Student: How does a small helix-and-strand binder grip an exposed stretch of beta sheet, where greasy side chains lie among charged ones? The target is a DUF3168 domain-containing protein from unclassified Planctomycetota.

Target sequence: MNLEQVIHQRWAASETLNALLPAEHVKTGRSFGDPLPYATLTRLKNRTVFRTNAGDALDEVTLRVNVWHDDYDAGRAITEQVKAAFDRSDFALSGGDRVVQMRRTDDSASQHDDGTWQFTIEFLLEIHLPSGT

Starting binder: MKEIEMEFLGLKTPLKAILEGNKVKFSKGFTIEIDDVKENDDMPEVAKKLRRLMKKHKKELLR

Tutor: It has to satisfy backbone hydrogen bonds, cover hydrophobic surface and accommodate the charges all at once. Every structure and binding effect we discuss is calculated, not measured.

Student: The first round swaps a helix proline, P44L. It rests against the target's R98 and H128.

Tutor: Predicted affinity falls sharply, and no reliable pose emerges. Proline's compact ring may both fit there and set up the helix.

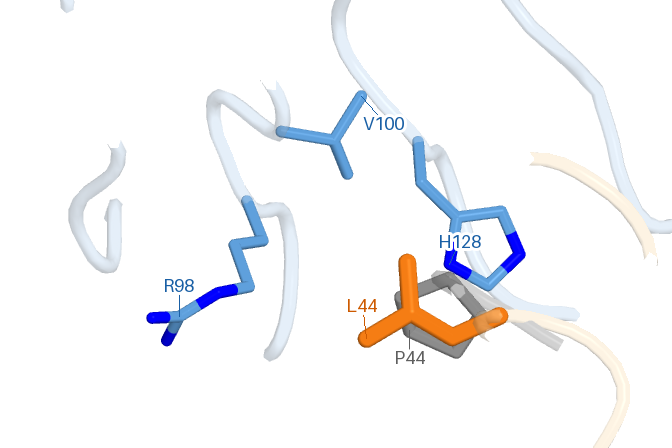
P44L near target R98, V100 and H128, with the old side chain gray, the new one orange and target residues blue. These views use one predicted model apiece and draw its polar contacts as dashes; the description keeps to bonds found in a majority of the models.

Student: What about E7Q/F8A/L9M? Binder E7 and L9 pair backbones with target R51 and V49, L9 also touches target T48 and R51, and F8 touches target F50.

Tutor: It is predicted to bind worse, with its placement uncertain. Losing the aromatic ring may hurt, but the swaps can't be separated.

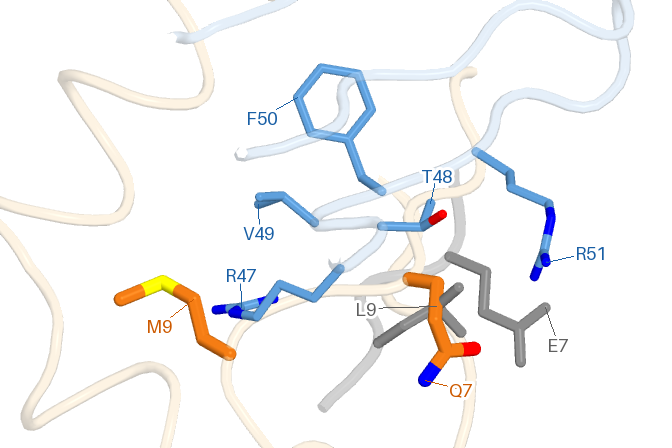
L9M and E7Q, overlaid on the earlier pose, beside target residues R47 through R51.

Student: And M6D/E7W/K48L? M6 grazes target F50, R51 and T52, E7 pairs with target R51, and K48 lies against target V100.

Tutor: The score rates it inferior, and the docking is unsettled. Aspartate beside a phenylalanine ring is one possible culprit.

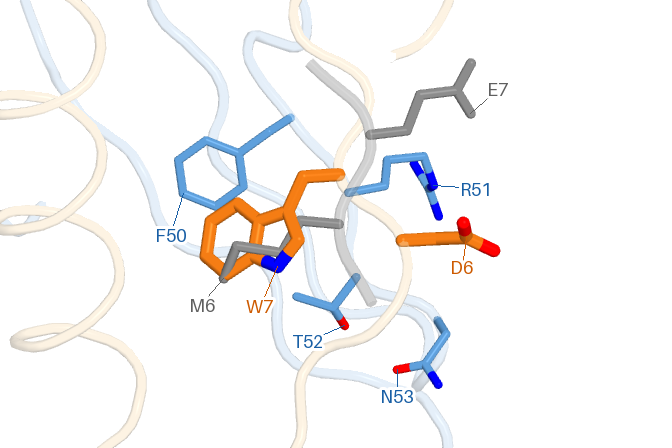
E7W and M6D near target F50, R51, T52 and N53.

Student: Next is E5S/E7L/A47F. The glutamates pair backbones with target N53 and R51, while A47 touches target H128.

Tutor: The modelled interface improves, making this the best design so far. Both backbone pairings persist, and F47 reaches target F50, T52, D56, L58 and H128. The ring plausibly fills space that alanine leaves empty, though the other swaps may contribute.

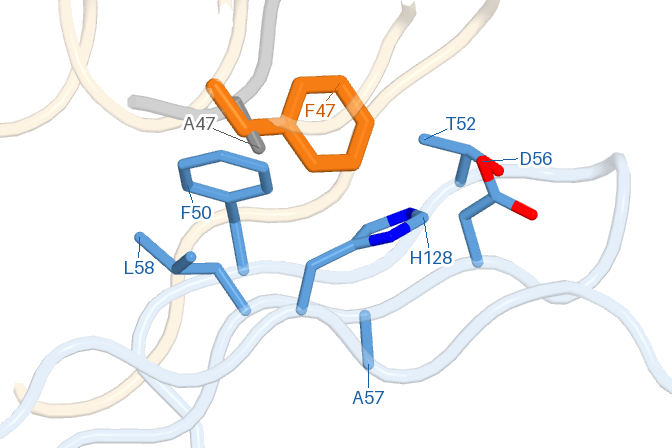
A47F among target F50, T52, D56, A57, L58 and H128.

Student: From there, F8L/P44D/R51E? F8 touches target F50, and P44 target R98 and H128. Binder R51 lies on target V49 and L58, near R47, and forms salt bridges with E60 and E126.

Tutor: That is predicted to be very damaging, with no dependable pose. Glutamate facing two target carboxylates should be repelled, but it isn't the only change.

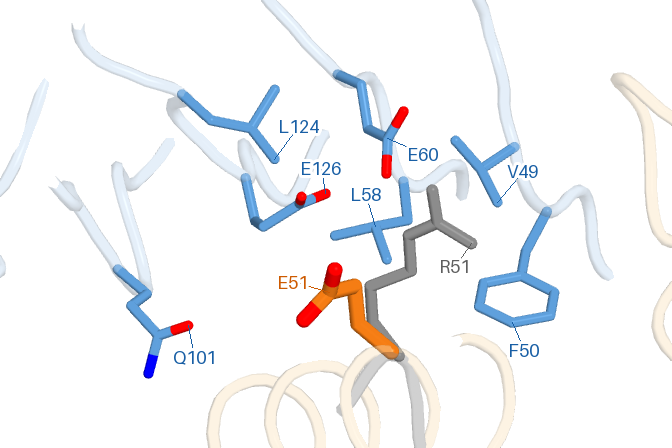
R51E near target V49, L58, E60 and E126.

Student: M54H alters a helix methionine lying against target V49 and F50. What happens?

Tutor: It is predicted to bind much worse and finds no convincing position. A rigid, polar ring probably suits these greasy neighbours less than flexible methionine does.

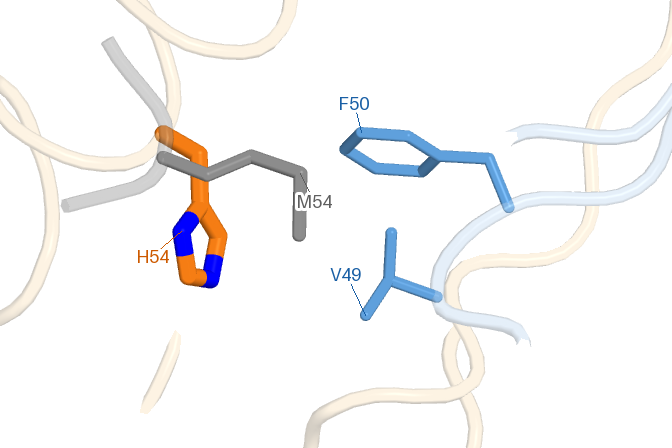
M54H beside target V49 and F50.

Student: How about F47H, where the ring spans target F50, T52, D56, L58 and H128?

Tutor: Predicted affinity drops steeply, leaving the pose in doubt. Histidine is aromatic too, so the site seems to need phenylalanine's size or hydrophobicity.

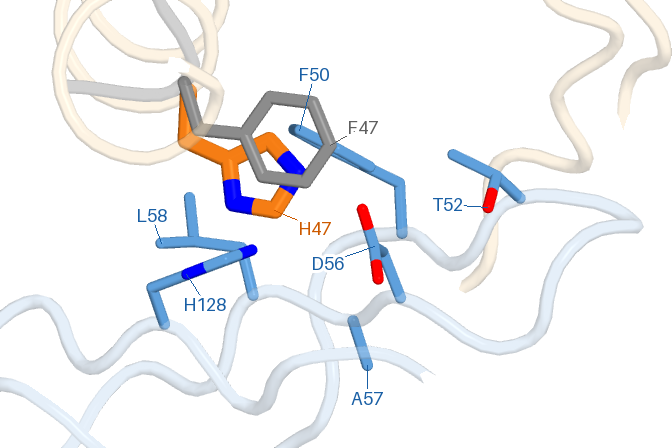
F47H amid target F50, T52, D56, L58 and H128.

Student: Take L7Q/F47V/R51L. L7 pairs with target R51, F47 covers that same patch, and binder R51 bridges to target E60 and E126.

Tutor: By the score it is far inferior, without a trustworthy pose. Valine has less reach and leucine cannot form salt bridges; either could matter.

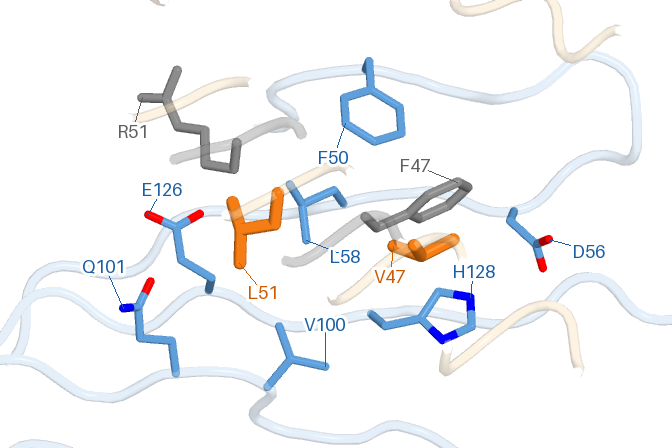
F47V and R51L near target F50, D56, L58, E126 and H128.

Student: And L7E/K25Y/L53F? Of these, only L7 steadily contacts the target, through its backbone bond to R51.

Tutor: This is predicted to bind worse. The bond survives, binder L9 gains contact with target R51, and Y25 and F53 stay off the interface. The contacts don't explain the decline.

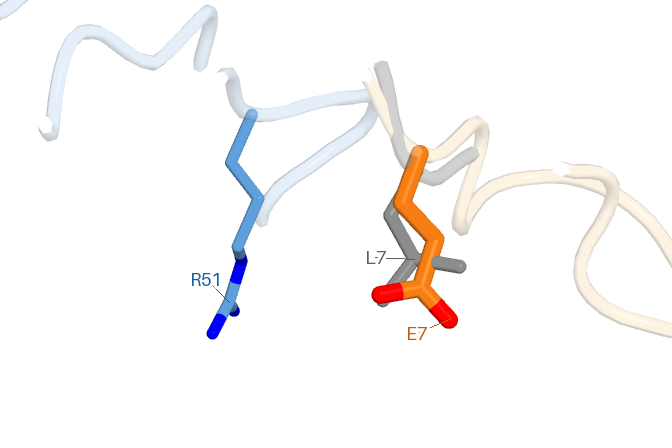
L7E beside target R51.

Student: What of M6R? In the best design so far, M6 lies against target F50 and T52.

Tutor: The modelled interface deteriorates badly, and no pose is credible. Presumably this partly greasy spot resists burying a charge.

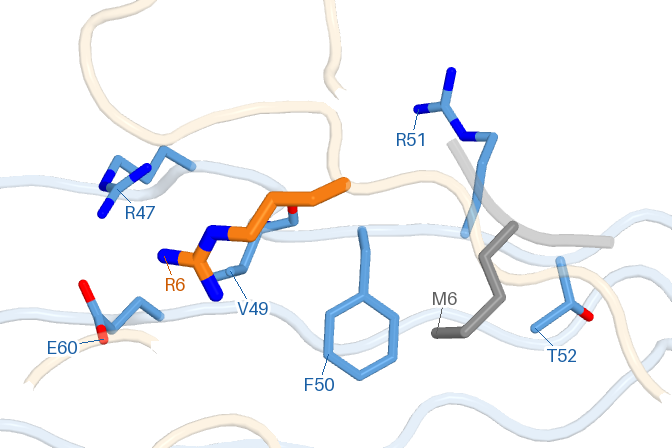
M6R, overlaid on the earlier pose, near target F50, R51 and T52.

Student: Then M43E, where the methionine only brushes target D56 and H128?

Tutor: That is predicted to be advantageous, and it is carried forward. E43 packs against both and hydrogen-bonds to H128, which apparently outweighs having D56's negative charge nearby.

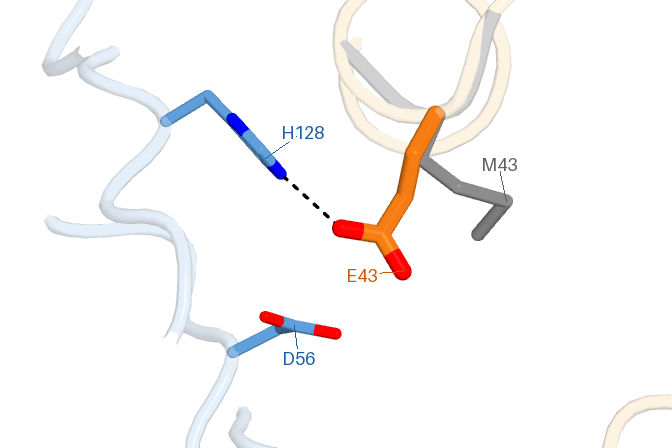
M43E beside target D56 and H128.

Student: E3K reverses a loop charge that has no lasting target contact. Does it matter?

Tutor: Predicted affinity is about unchanged, so the swap isn't kept. K3 also stays clear, which likely explains the tolerance. Elsewhere, F47 gains contact with target T52, and binder R51 loses its bridge to target E126.

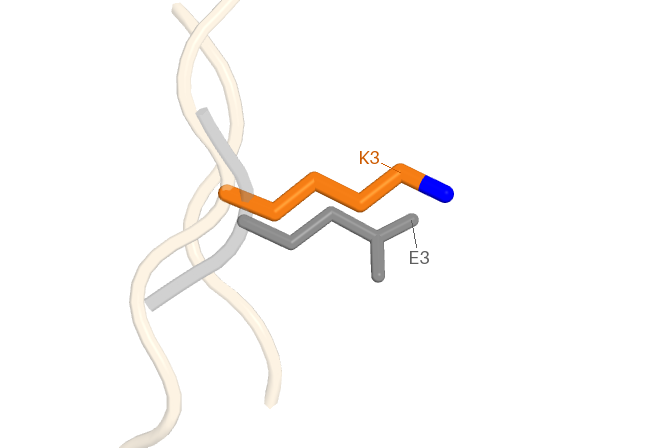
E3K, with no target residue close enough to draw.

Student: What about L50G? That helix leucine leans on target F50.

Tutor: It is predicted to bind far worse, with no secure placement. Glycine removes the packing side chain and may loosen the helix.

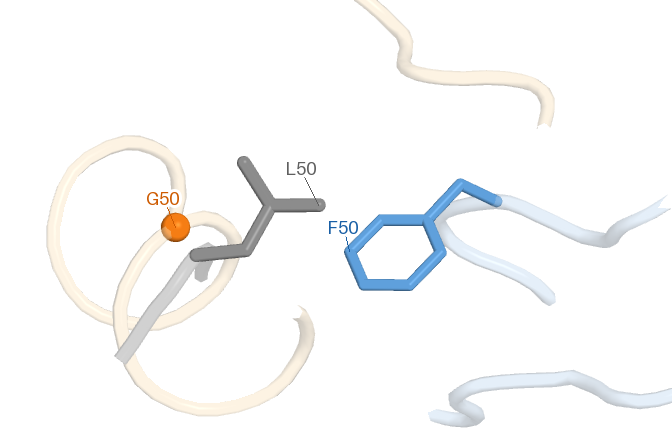
L50G, overlaid on the earlier pose, beside target F50.

Student: And L62E, near the helix's end, with no steady target contact?

Tutor: It is superior by the score and becomes the best design so far. E62 stays off the target, and binder M54 loses contact with target F50. The contacts offer no explanation for the gain.

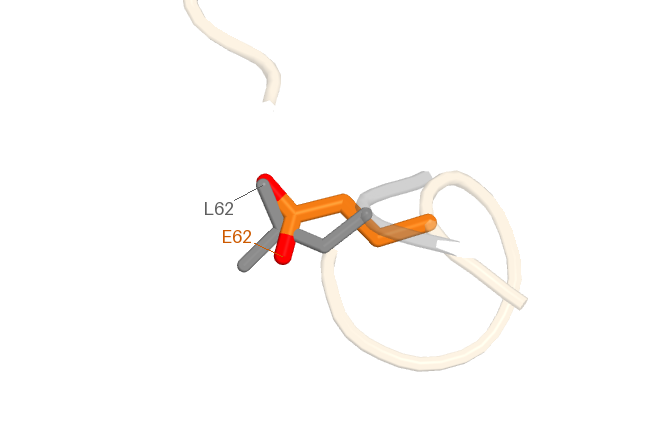
L62E, with no target residue within drawing range.

Student: L50Y returns to the leucine against target F50. How does that fare?

Tutor: Predicted affinity plunges, and the pose is unreliable. With glycine also disfavoured, this position seems to need a medium-sized hydrophobic side chain.

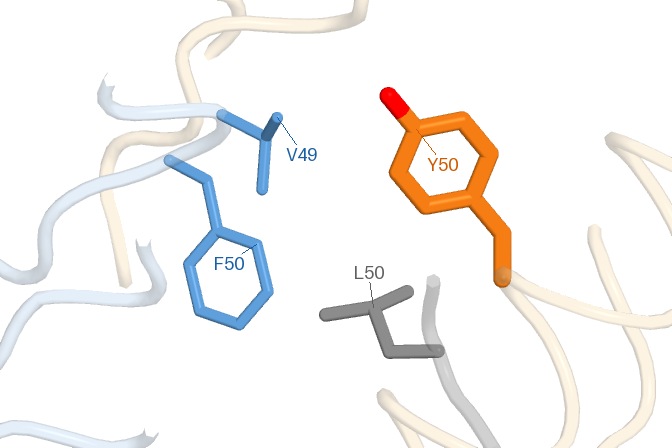
L50Y near target V49 and F50.

Student: Now L9W/P44Y/K55Y. L9 touches target T48 and pairs with V49, P44 meets target R98 and H128, and K55 bridges to target E60 and E126.

Tutor: The combination is predicted to be severely damaging, and its docking is unresolved. Bulky rings may crowd the interface, and lysine's charge is gone, but blame can't be assigned.

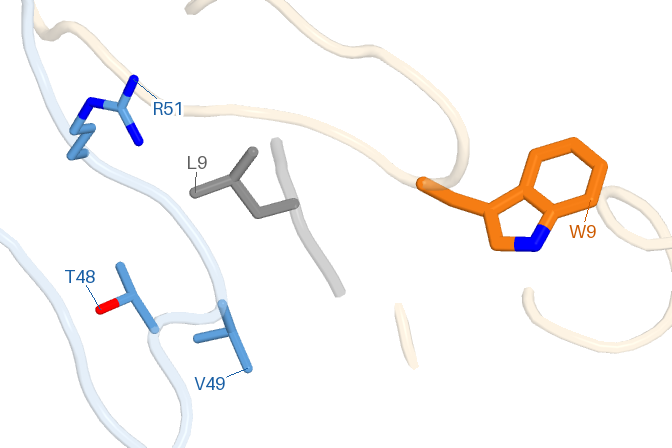
L9W, overlaid on the earlier pose, near target T48, V49 and R51.

Student: S5E/L7E/E43M restores starting residues. S5 and L7 pair with target N53 and R51, and E43 hydrogen-bonds to target H128.

Tutor: The modelled interface deteriorates, although E5 adds a hydrogen bond to target N53 and E7 a salt bridge to target R51. M43 touches only target D56, and binder D42 loses its bridge to target R98. Losing the H128 bond may contribute, consistent with the earlier M43E round.

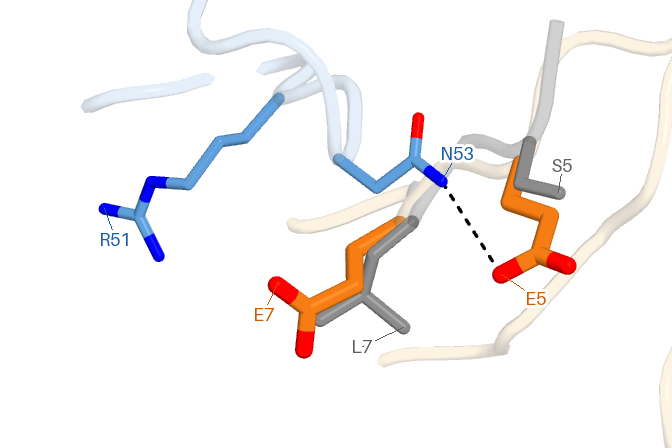
S5E and L7E beside target N53 and R51.

Student: And F8E, replacing the ring against target F50?

Tutor: It is predicted to bind much worse. E8 instead forms a salt bridge with target R47 and pairs with V49, while binder E3 replaces S5 opposite target N53. The strand appears to slip out of register, and the new bridge seemingly cannot compensate.

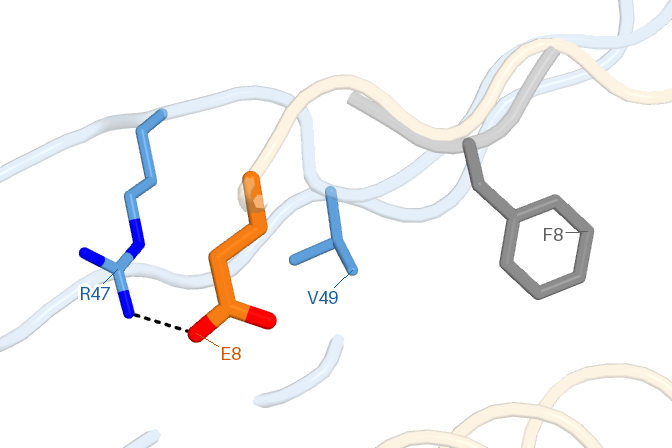
F8E near target R47 and V49, with the old binder overlaid on the new pose.

Student: Which design comes out best overall?

Tutor: The one carrying E5S/E7L/M43E/A47F/L62E. It is predicted to bind far better than the start, with a confidently modelled interface.

Final binder: MKEISMLFLGLKTPLKAILEGNKVKFSKGFTIEIDDVKENDDEPEVFKKLRRLMKKHKKELER

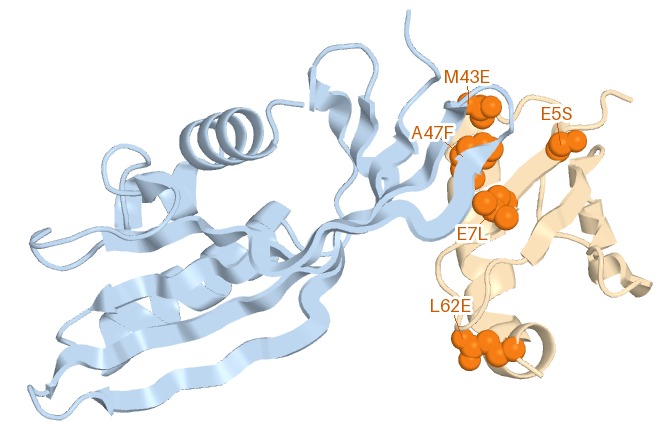
The final complex, with the target pale blue, the binder pale orange and side chains that differ from the start as orange spheres.

Student: So what does this target want?

Tutor: The predictions favor a strand whose backbone at positions 5, 7, 9 and 10 pairs with target N53, R51 and V49. Around target F50 they favor hydrophobic side chains: M6, F8, L50 and the broadly contacting F47, with methionine retained at 54.

At the rim, they favor proline at 44 and glutamate at 43, both against target H128. Binder R51 and K55 offer positive charge to target E60 and E126, though both were changed only alongside other swaps. The predictions disfavor charge at 6 or 8, histidine at 47 or 54, glycine or tyrosine at 50, and trading hydrophobic packing for a salt bridge.